Side-chain preferences of an antibody Fv against an XRE family transcriptional regulator

A helical lysine stands out in this site on an XRE family transcriptional regulator, because the starting antibody meets it with a salt bridge, close packing and a backbone hydrogen bond. All structures and outcomes described here are computed, and none has been checked by experiment.

Target sequence: MLYANCAAILSETAVELSVQMLQEMEDRREAVAARLVRIREIHGLDKKTFAERAGMTPQTYGAFENATRDLSLEAAKKLRKTYGVTLEFMYFGKIEDLPHRIATQL

Starting Fv: VH: EVTLKESGPALVKPTQTLTLTCTFSGFSLSTYGMAVGWIRQPPGKALEWLANILDTGNTVYNPSLKNRLTISKDTSKNQVVLTMTNMDPVDTATYYCARIITDIMTVWGQGTMVTVSS VL: DIQMTQSPSSLSASVGDRVTITCLASEDIYNDLAWYQQKPGKAPKLLIYAANRLQSGVPSRFSGSGSGTDYTLTISSLQPEDFATYYCQQSLSSPWTFGGGTKVEIK

Here is the predicted structure of the unmutated complex.
């Protein structure tokens, strides 16, 4: 299933259903990628800017967002430090510890 | 079925402000991951991206035009509005709006031709 | 800005021909590339996204390939309805930019 299709759900439940889909996708590479895409969308940044602010090349970051490589712990730490997202959200979809600003925009 | 339709004036005089409305159906900008963008195409020339507005409310503008562009949304009306100030004959083009998912322009409106002349 | 250069700017081909269109980016765009088809007087239609993924409803004779800076759209057996102008577009970095287009004409 393409992650873009998940976002076409009814407007009043769309955020809640999208969060459920992110959580249900577990810790697979594709699920991690989808959660990274959402983090970037919340910040309103293009891929190049998002990667470079976190101290990564677009090549390195793009591999994670395109699900061609597993998100490395080093990269996850950089994203956590730069954007305030939790490791638990990126790897496992857990929203409980996300900063309120990020959690409310999922 | 997802559709978008552009509306606005067909003729604008130089220095005037252009206001275009994109009315869409089959999706909502309150839906997770949705965005709407504007693209223009001068007659016989290539496409030029103008601006996006995301479901989050974030806006992104083409830097070459950012001083002239404002994009906004009215989610309850399923509308996105583009305003472009100080129009010039070089801005004559067909203006399109498009639904964007994950940086992909998935569905385009039919376009509206805007001519800028005295 | 990332400049997108398409070649050729136009070509003439017969029904059944294999057609190849090239798109070069001024820097690596990491497969953040889409292909659009535009017929005269009509809006563009998405064909390929993420360099090589076929949009739903697009015939399988269309395919995309490439990586880095070099990308290709291929039509394996040209059909009468495929005579159009084709554009590539990158979405890695703002501003999003399009190639100059390739006009495919019937011979």
């Amino acid at each position: 299933m393409l992650y873009a299709n998940c976002a076409a759900i009814l407007s009043e439940t769309a955020v809640e259903l999208s969060v459920q889909m992110l959580q249900e996708m577990e810790d697979r590479r594709e699920a991690v990628a989808a959660r990274l895409v959402r983090i970037r969308e919340i910040h309103g940044l293009d891929k190049k800017t998002f990667a470079e602010r976190a101290g990564m090349t677009p090549q390195t970051y793009g591999a994670f967002e395109n699900a061609t490589r597993d998100l490395s712990l080093e990269a996850a730490k950089k994203l956590r430090k730069t954007y305030g997202v939790t490791l638990e959200f990126m790897y496992f979809g857990k929203i409980e510890d996300l900063p309120h600003r990020i959690a409310t925009q999922l | 079925e997802v559709t978008l339709k552009e509306s606005g004036p067909a003729l604008v005089k130089p220095t005037q402000t252009l206001t275009l409305t994109c009315t869409f159906s089959g999706f909502s900008l309150s839906t997770y991951g949705m965005a709407v963008g504007w693209i223009r195409q001068p007659p016989g020339k290539a496409l030029e991206w103008l601006a996006n507005i995301l479901d989050t409310g974030n806006t992104v503008y083409n830097p070459s035009l950012k001083n002239r562009l404002t994009i906004s949304k009215d989610t309850s009306k399923n509308q996105v509005v583009l305003t472009m100030t100080n129009m010039d004959p070089v801005d004559t083009a067909t203006y399109y709006c498009a639904r964007i998912i994950t940086d992909i322009m998935t569905v385009w409106g039919q376009g509206t031709m805007v001519t800028v002349s005295s | 800005d990332i400049q997108m250069t398409q070649s050729p700017s136009s070509l003439s081909a017969s029904v059944g021909d294999r057609v190849t269109i090239t798109c070069l980016a001024s820097e690596d765009i990491y497969n953040d590339l889409a292909w659009y088809q535009q017929k005269p007087g009509k809006a563009p239609k998405l064909l390929i996204y993420a360099a090589n993924r076929l949009q739903s409803g697009v015939p399988s004779r269309f395919s995309g390939s490439g990586s880095g800076t070099d990308y290709t759209l291929t039509i394996s057996s040209l059909q009468p309805e495929d005579f159009a102008t084709y554009y590539c577009q990158q979405s890695l970095s703002s501003p999003w930019t399009f190639g100059g287009g390739t006009k495919v004409e019937i011979k």

HC and LC mark the binder's heavy and light chains, each numbered sequentially. Initially, LC D32 and LC L92 hold that lysine, target K47, while HC D55, HC D103 and LC E27 form salt bridges with target R38, R40 and K48, respectively. Each variant is made from and compared with the baseline, the best design so far, and its substitutions are carried forward only where stated.

1. HC N58Q is predicted to impair binding. In CDR-H2, the asparagine hydrogen-bonds to the backbone of target I42 and rests against target G44. Glutamine may be too long to place its amide there, but the variant yields no reliable structure to show this.

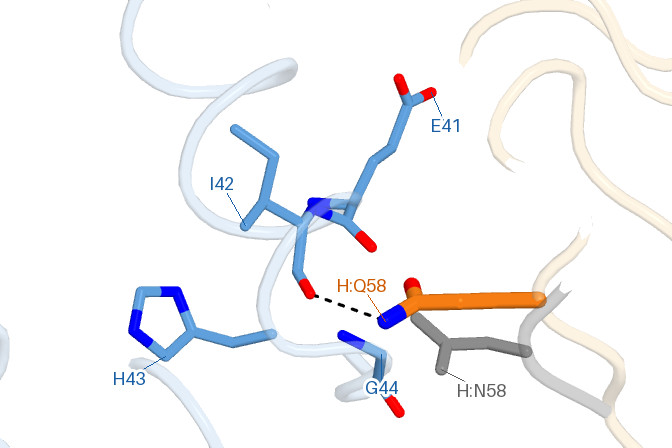
HC N58Q, with the old side chain in gray, the new one in orange and target E41 to G44 in blue. Throughout, dashed lines are the polar contacts of just the one model drawn; a bond that most other predictions lack is treated as absent in the text.

2. HC M34F with LC S94Y scores far above the baseline and replaces it. In CDR-L3, tyrosine keeps the backbone hydrogen bond to target D46 and adds packing against that residue. HC position 34 has no stable target contact in either form, so the tyrosine is the likelier contributor, although it is not tested alone.

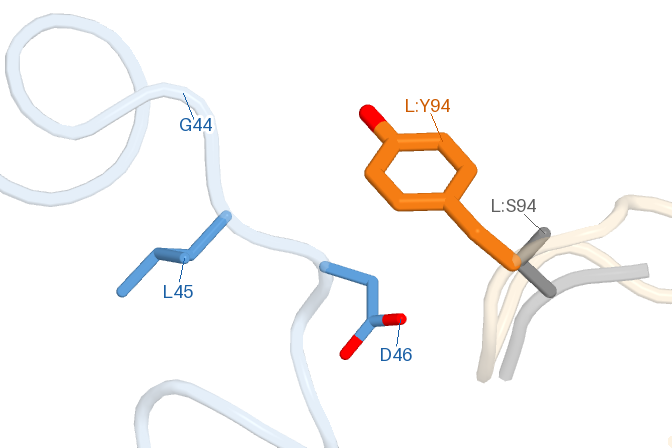
LC S94Y beside target G44, L45 and D46.

3. LC R53Y is predicted to be tolerated, without benefit. Neither side chain at this CDR-L2 position engages the target consistently, which probably explains why the charge is dispensable.

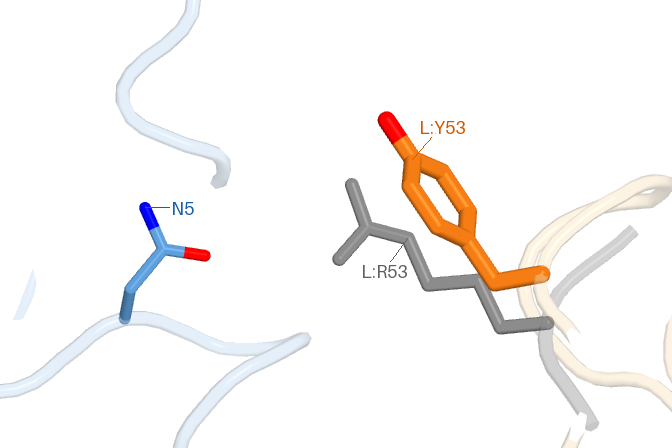
LC R53Y with target N5.

4. LC D32Q is computed to be unfavorable. This CDR-L1 residue still lies against target K47, but its salt bridge becomes a hydrogen bond. HC D103 gains packing and a salt bridge with the same lysine without offsetting the loss, suggesting that the charge is particularly useful at LC position 32.

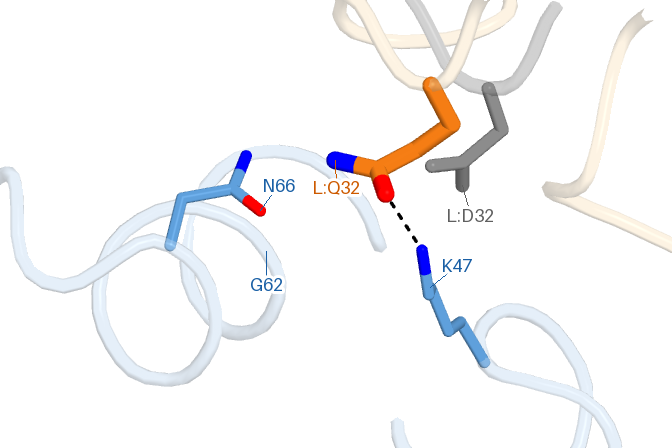
LC D32Q with target K47, G62 and N66.

5. HC I101V with LC Y94L scores about level with the baseline. In CDR-H3, valine only grazes target I9 and A14, whereas isoleucine sits against A14, and HC N58 loses its contact with target G44. Leucine preserves both interactions with target D46, so an aromatic ring may be unnecessary there.

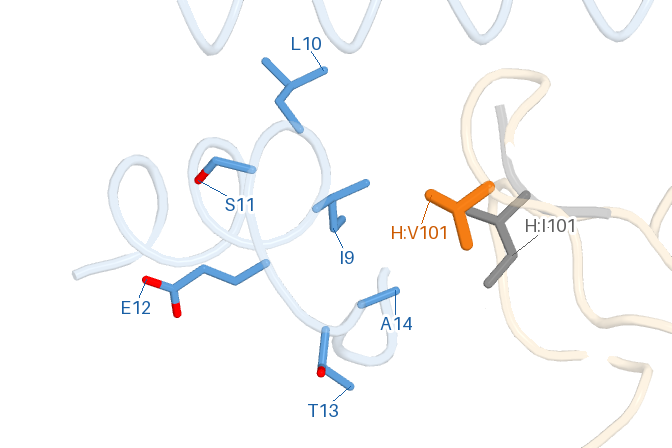
HC I101V beside target I9 to A14.

6. LC Y94K is predicted to be severely damaging. Tyrosine's contacts with target D46 give way to a complex that cannot be modelled reliably. Lysine might seem a natural partner for aspartate, but it offers less packing surface and may be repelled by nearby target K47 and K48.

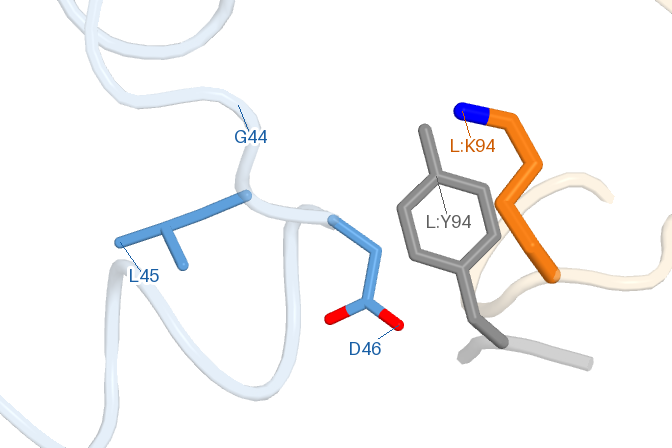
LC Y94K with target G44, L45 and D46.

7. The variant combining LC S93D and LC Y94F is predicted to bind worse. The aspartate gains a salt bridge with target K48 but also presses against the like-charged target D46. The binder shifts, and HC N58 no longer rests on target G44. Since phenylalanine retains tyrosine's contacts, repulsion is a plausible cause, though neither substitution is isolated.

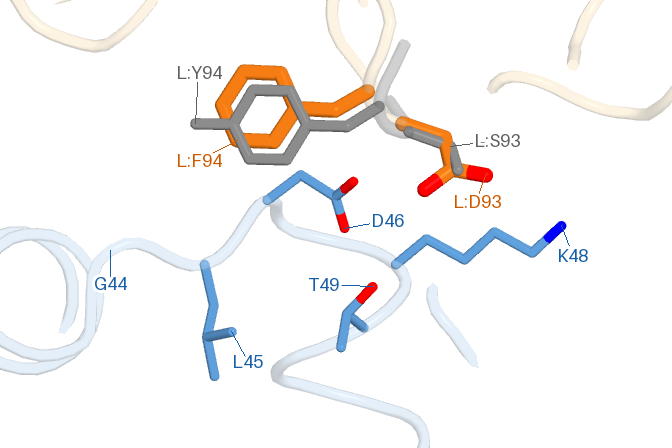
LC S93D and LC Y94F with target G44, D46 and K48.

8. LC D32T scores below the baseline. The short, neutral threonine forms no salt bridge and scarcely reaches target K47, and a new contact between HC I104 and target L10 does not compensate. As with glutamine, the missing negative charge is the likely cost.

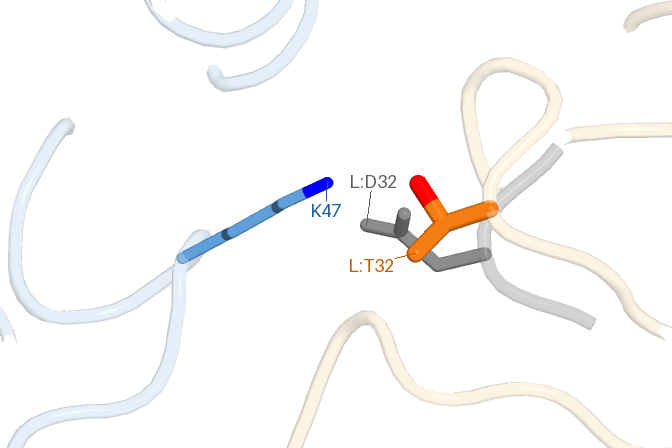
LC D32T beside target K47.

9. HC I101Y with HC T102S leaves predicted binding essentially unchanged. Packing at HC position 101 moves from target A14 to I9, while serine gives up threonine's contact with target L10 and only brushes target V37. The binder repositions, and HC T56 gains a hydrogen bond to the backbone of target E41. These gains and losses may cancel.

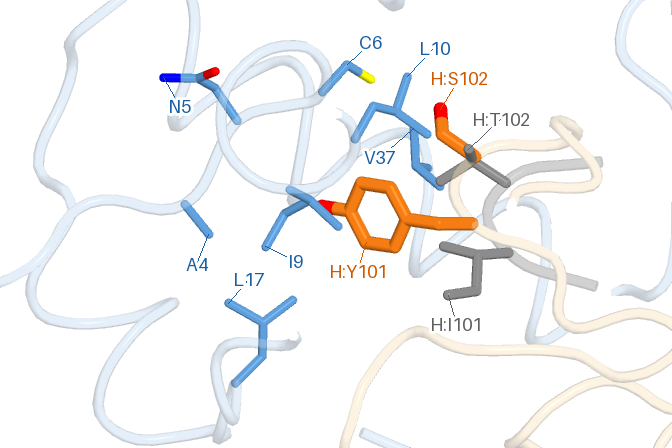
HC I101Y and HC T102S with target I9, L10 and V37.

10. HC F34G with LC Q55R is computed to be neutral. HC position 34 still lacks a persistent target contact, and arginine loses glutamine's marginal contact with target E12. In a shifted pose, HC I104 and LC Y49 meet target I9, HC T56 hydrogen-bonds to the backbone of target E41, and HC Y32 leaves target S18. The phenylalanine thus appears dispensable.

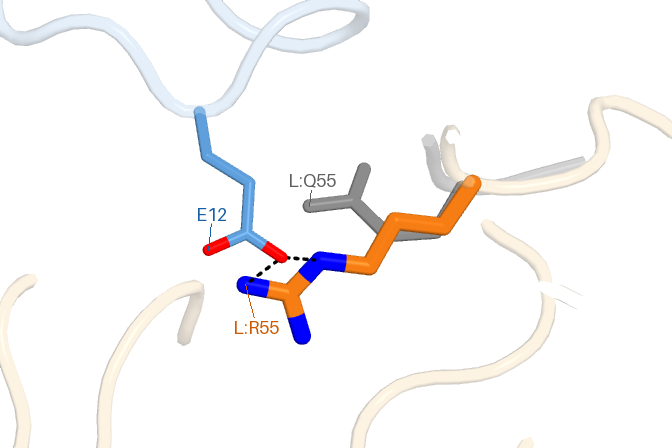
LC Q55R near target E12, with the old binder superimposed on the new pose.

11. HC T31D with HC F34M is predicted to improve binding and becomes the baseline. In CDR-H1, packing at position 31 moves from target V15 to E16, bringing two negative charges together, while the restored methionine makes no lasting target contact. The contacts do not explain the gain, and neither substitution can be credited alone.

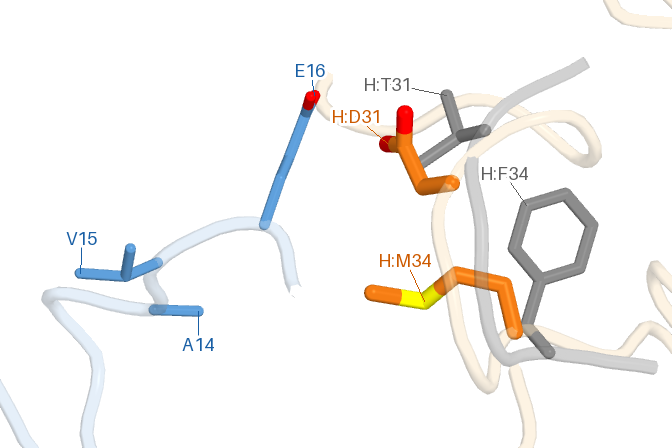
HC T31D and HC F34M with target A14, V15 and E16.

12. LC Y30N is predicted to be advantageous and joins the baseline. Tyrosine lies against target P58 and Q59, whereas asparagine keeps the Q59 contact and hydrogen-bonds to the P58 backbone. LC D28 also settles against target Q59. The compact amide apparently suits this helix better, supplying a directional bond and perhaps letting CDR-L1 approach more closely.

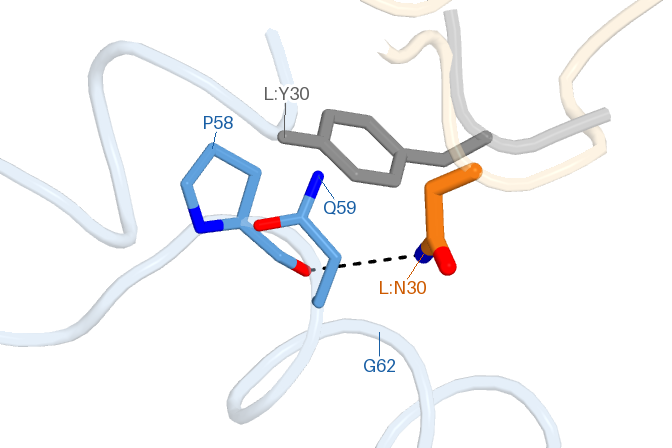
LC Y30N with target P58, Q59 and G62.

13. HC T102H with LC Y94L is predicted to be tolerated but brings no gain. Histidine rests against target V37, as threonine does in the current baseline, and leucine again maintains the contacts with target D46. Keeping the same partners probably accounts for the similar result.

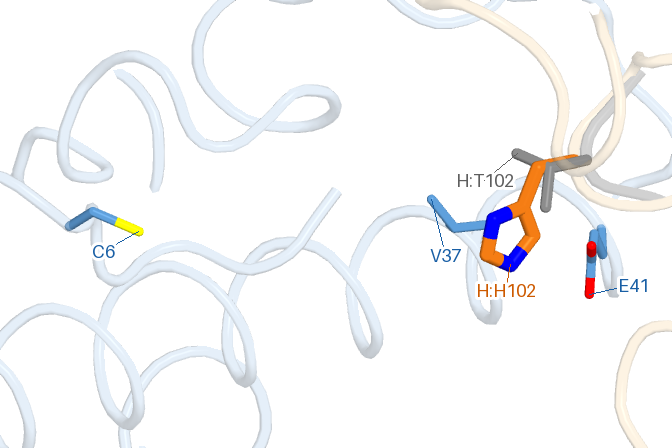
HC T102H with target C6, V37 and E41.

14. LC Y94H scores about the same as the baseline. Although the binder moves, histidine retains the packing and backbone hydrogen bond with target D46. Together with the leucine variants, this suggests that the position accepts several bulky, largely uncharged side chains.

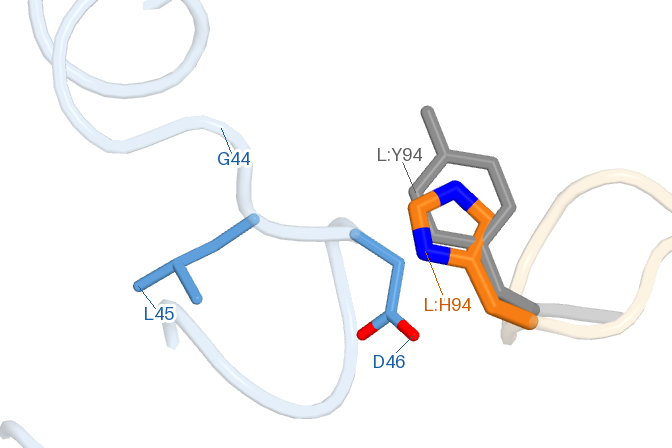
LC Y94H beside target G44, L45 and D46.

15. HC V60T with HC I101V has no clear effect on predicted binding. Either residue at HC position 60 only skims target G44. At HC position 101, packing moves from target S11 to I9 and L10, and HC I104 and LC Y49 also reach target L10. Extra contacts with this stretch seem to add little.

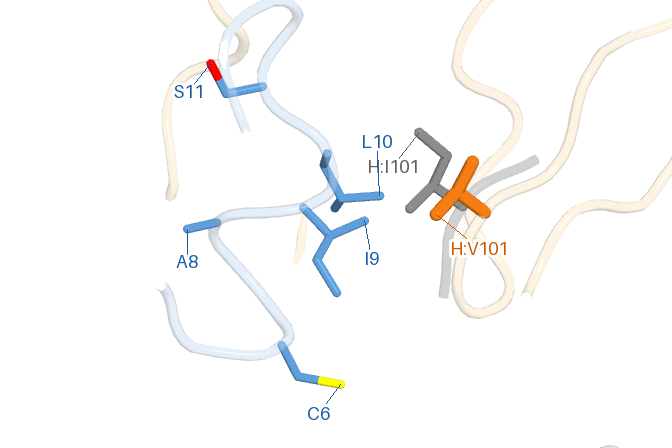
HC I101V with target I9, L10 and S11.

16. HC N58G with LC N30Y scores far below the baseline. Glycine abandons the contact with target G44, while the returning tyrosine forfeits the hydrogen bond to the target P58 backbone. The pose changes, and LC D28 parts from target Q59. The loss exceeds the earlier gain from LC Y30N, suggesting that both substitutions contribute.

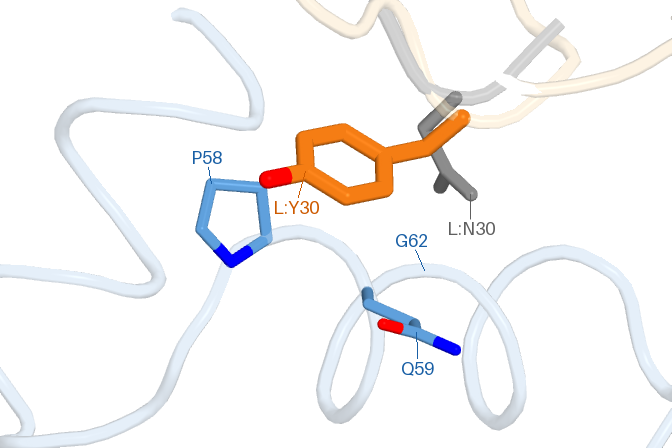
LC N30Y with target P58, Q59 and G62.

The best design overall is variant 12, which differs from the start by HC T31D, LC Y30N and LC S94Y. It is predicted to bind far better than the starting Fv, and its interface is modelled with confidence.

Final Fv: VH: EVTLKESGPALVKPTQTLTLTCTFSGFSLSDYGMAVGWIRQPPGKALEWLANILDTGNTVYNPSLKNRLTISKDTSKNQVVLTMTNMDPVDTATYYCARIITDIMTVWGQGTMVTVSS VL: DIQMTQSPSSLSASVGDRVTITCLASEDINNDLAWYQQKPGKAPKLLIYAANRLQSGVPSRFSGSGSGTDYTLTISSLQPEDFATYYCQQSLSYPWTFGGGTKVEIK

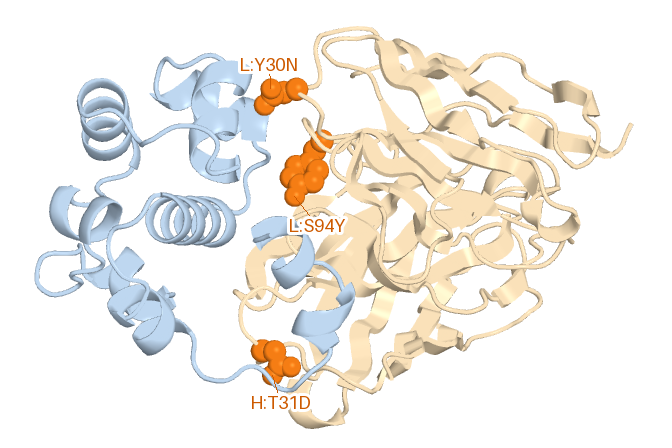
The final complex, with the target in pale blue, the binder in pale orange and the side chains that differ from the start as orange spheres.

Against this target, the predictions favor acidic side chains facing the basic residues. The evidence is strongest for LC D32 at target K47. The salt bridges from HC D55, HC D103 and LC E27 to target R38, R40 and K48 remain in the final model but are never varied, and the same holds for the packing of HC Y32 and the backbone hydrogen bonds of LC L92. The predictions also favor a bulky, uncharged residue at LC position 94 against target D46, and asparagine both at LC position 30, beside target P58 and Q59, and at HC position 58, beside target G44. HC positions 101 and 102 appear permissive. The changes to avoid, by the same predictions, are neutralizing LC D32, lengthening or probably removing the HC N58 side chain, placing lysine at LC position 94 and, less certainly, placing an acid at LC position 93 next to target D46.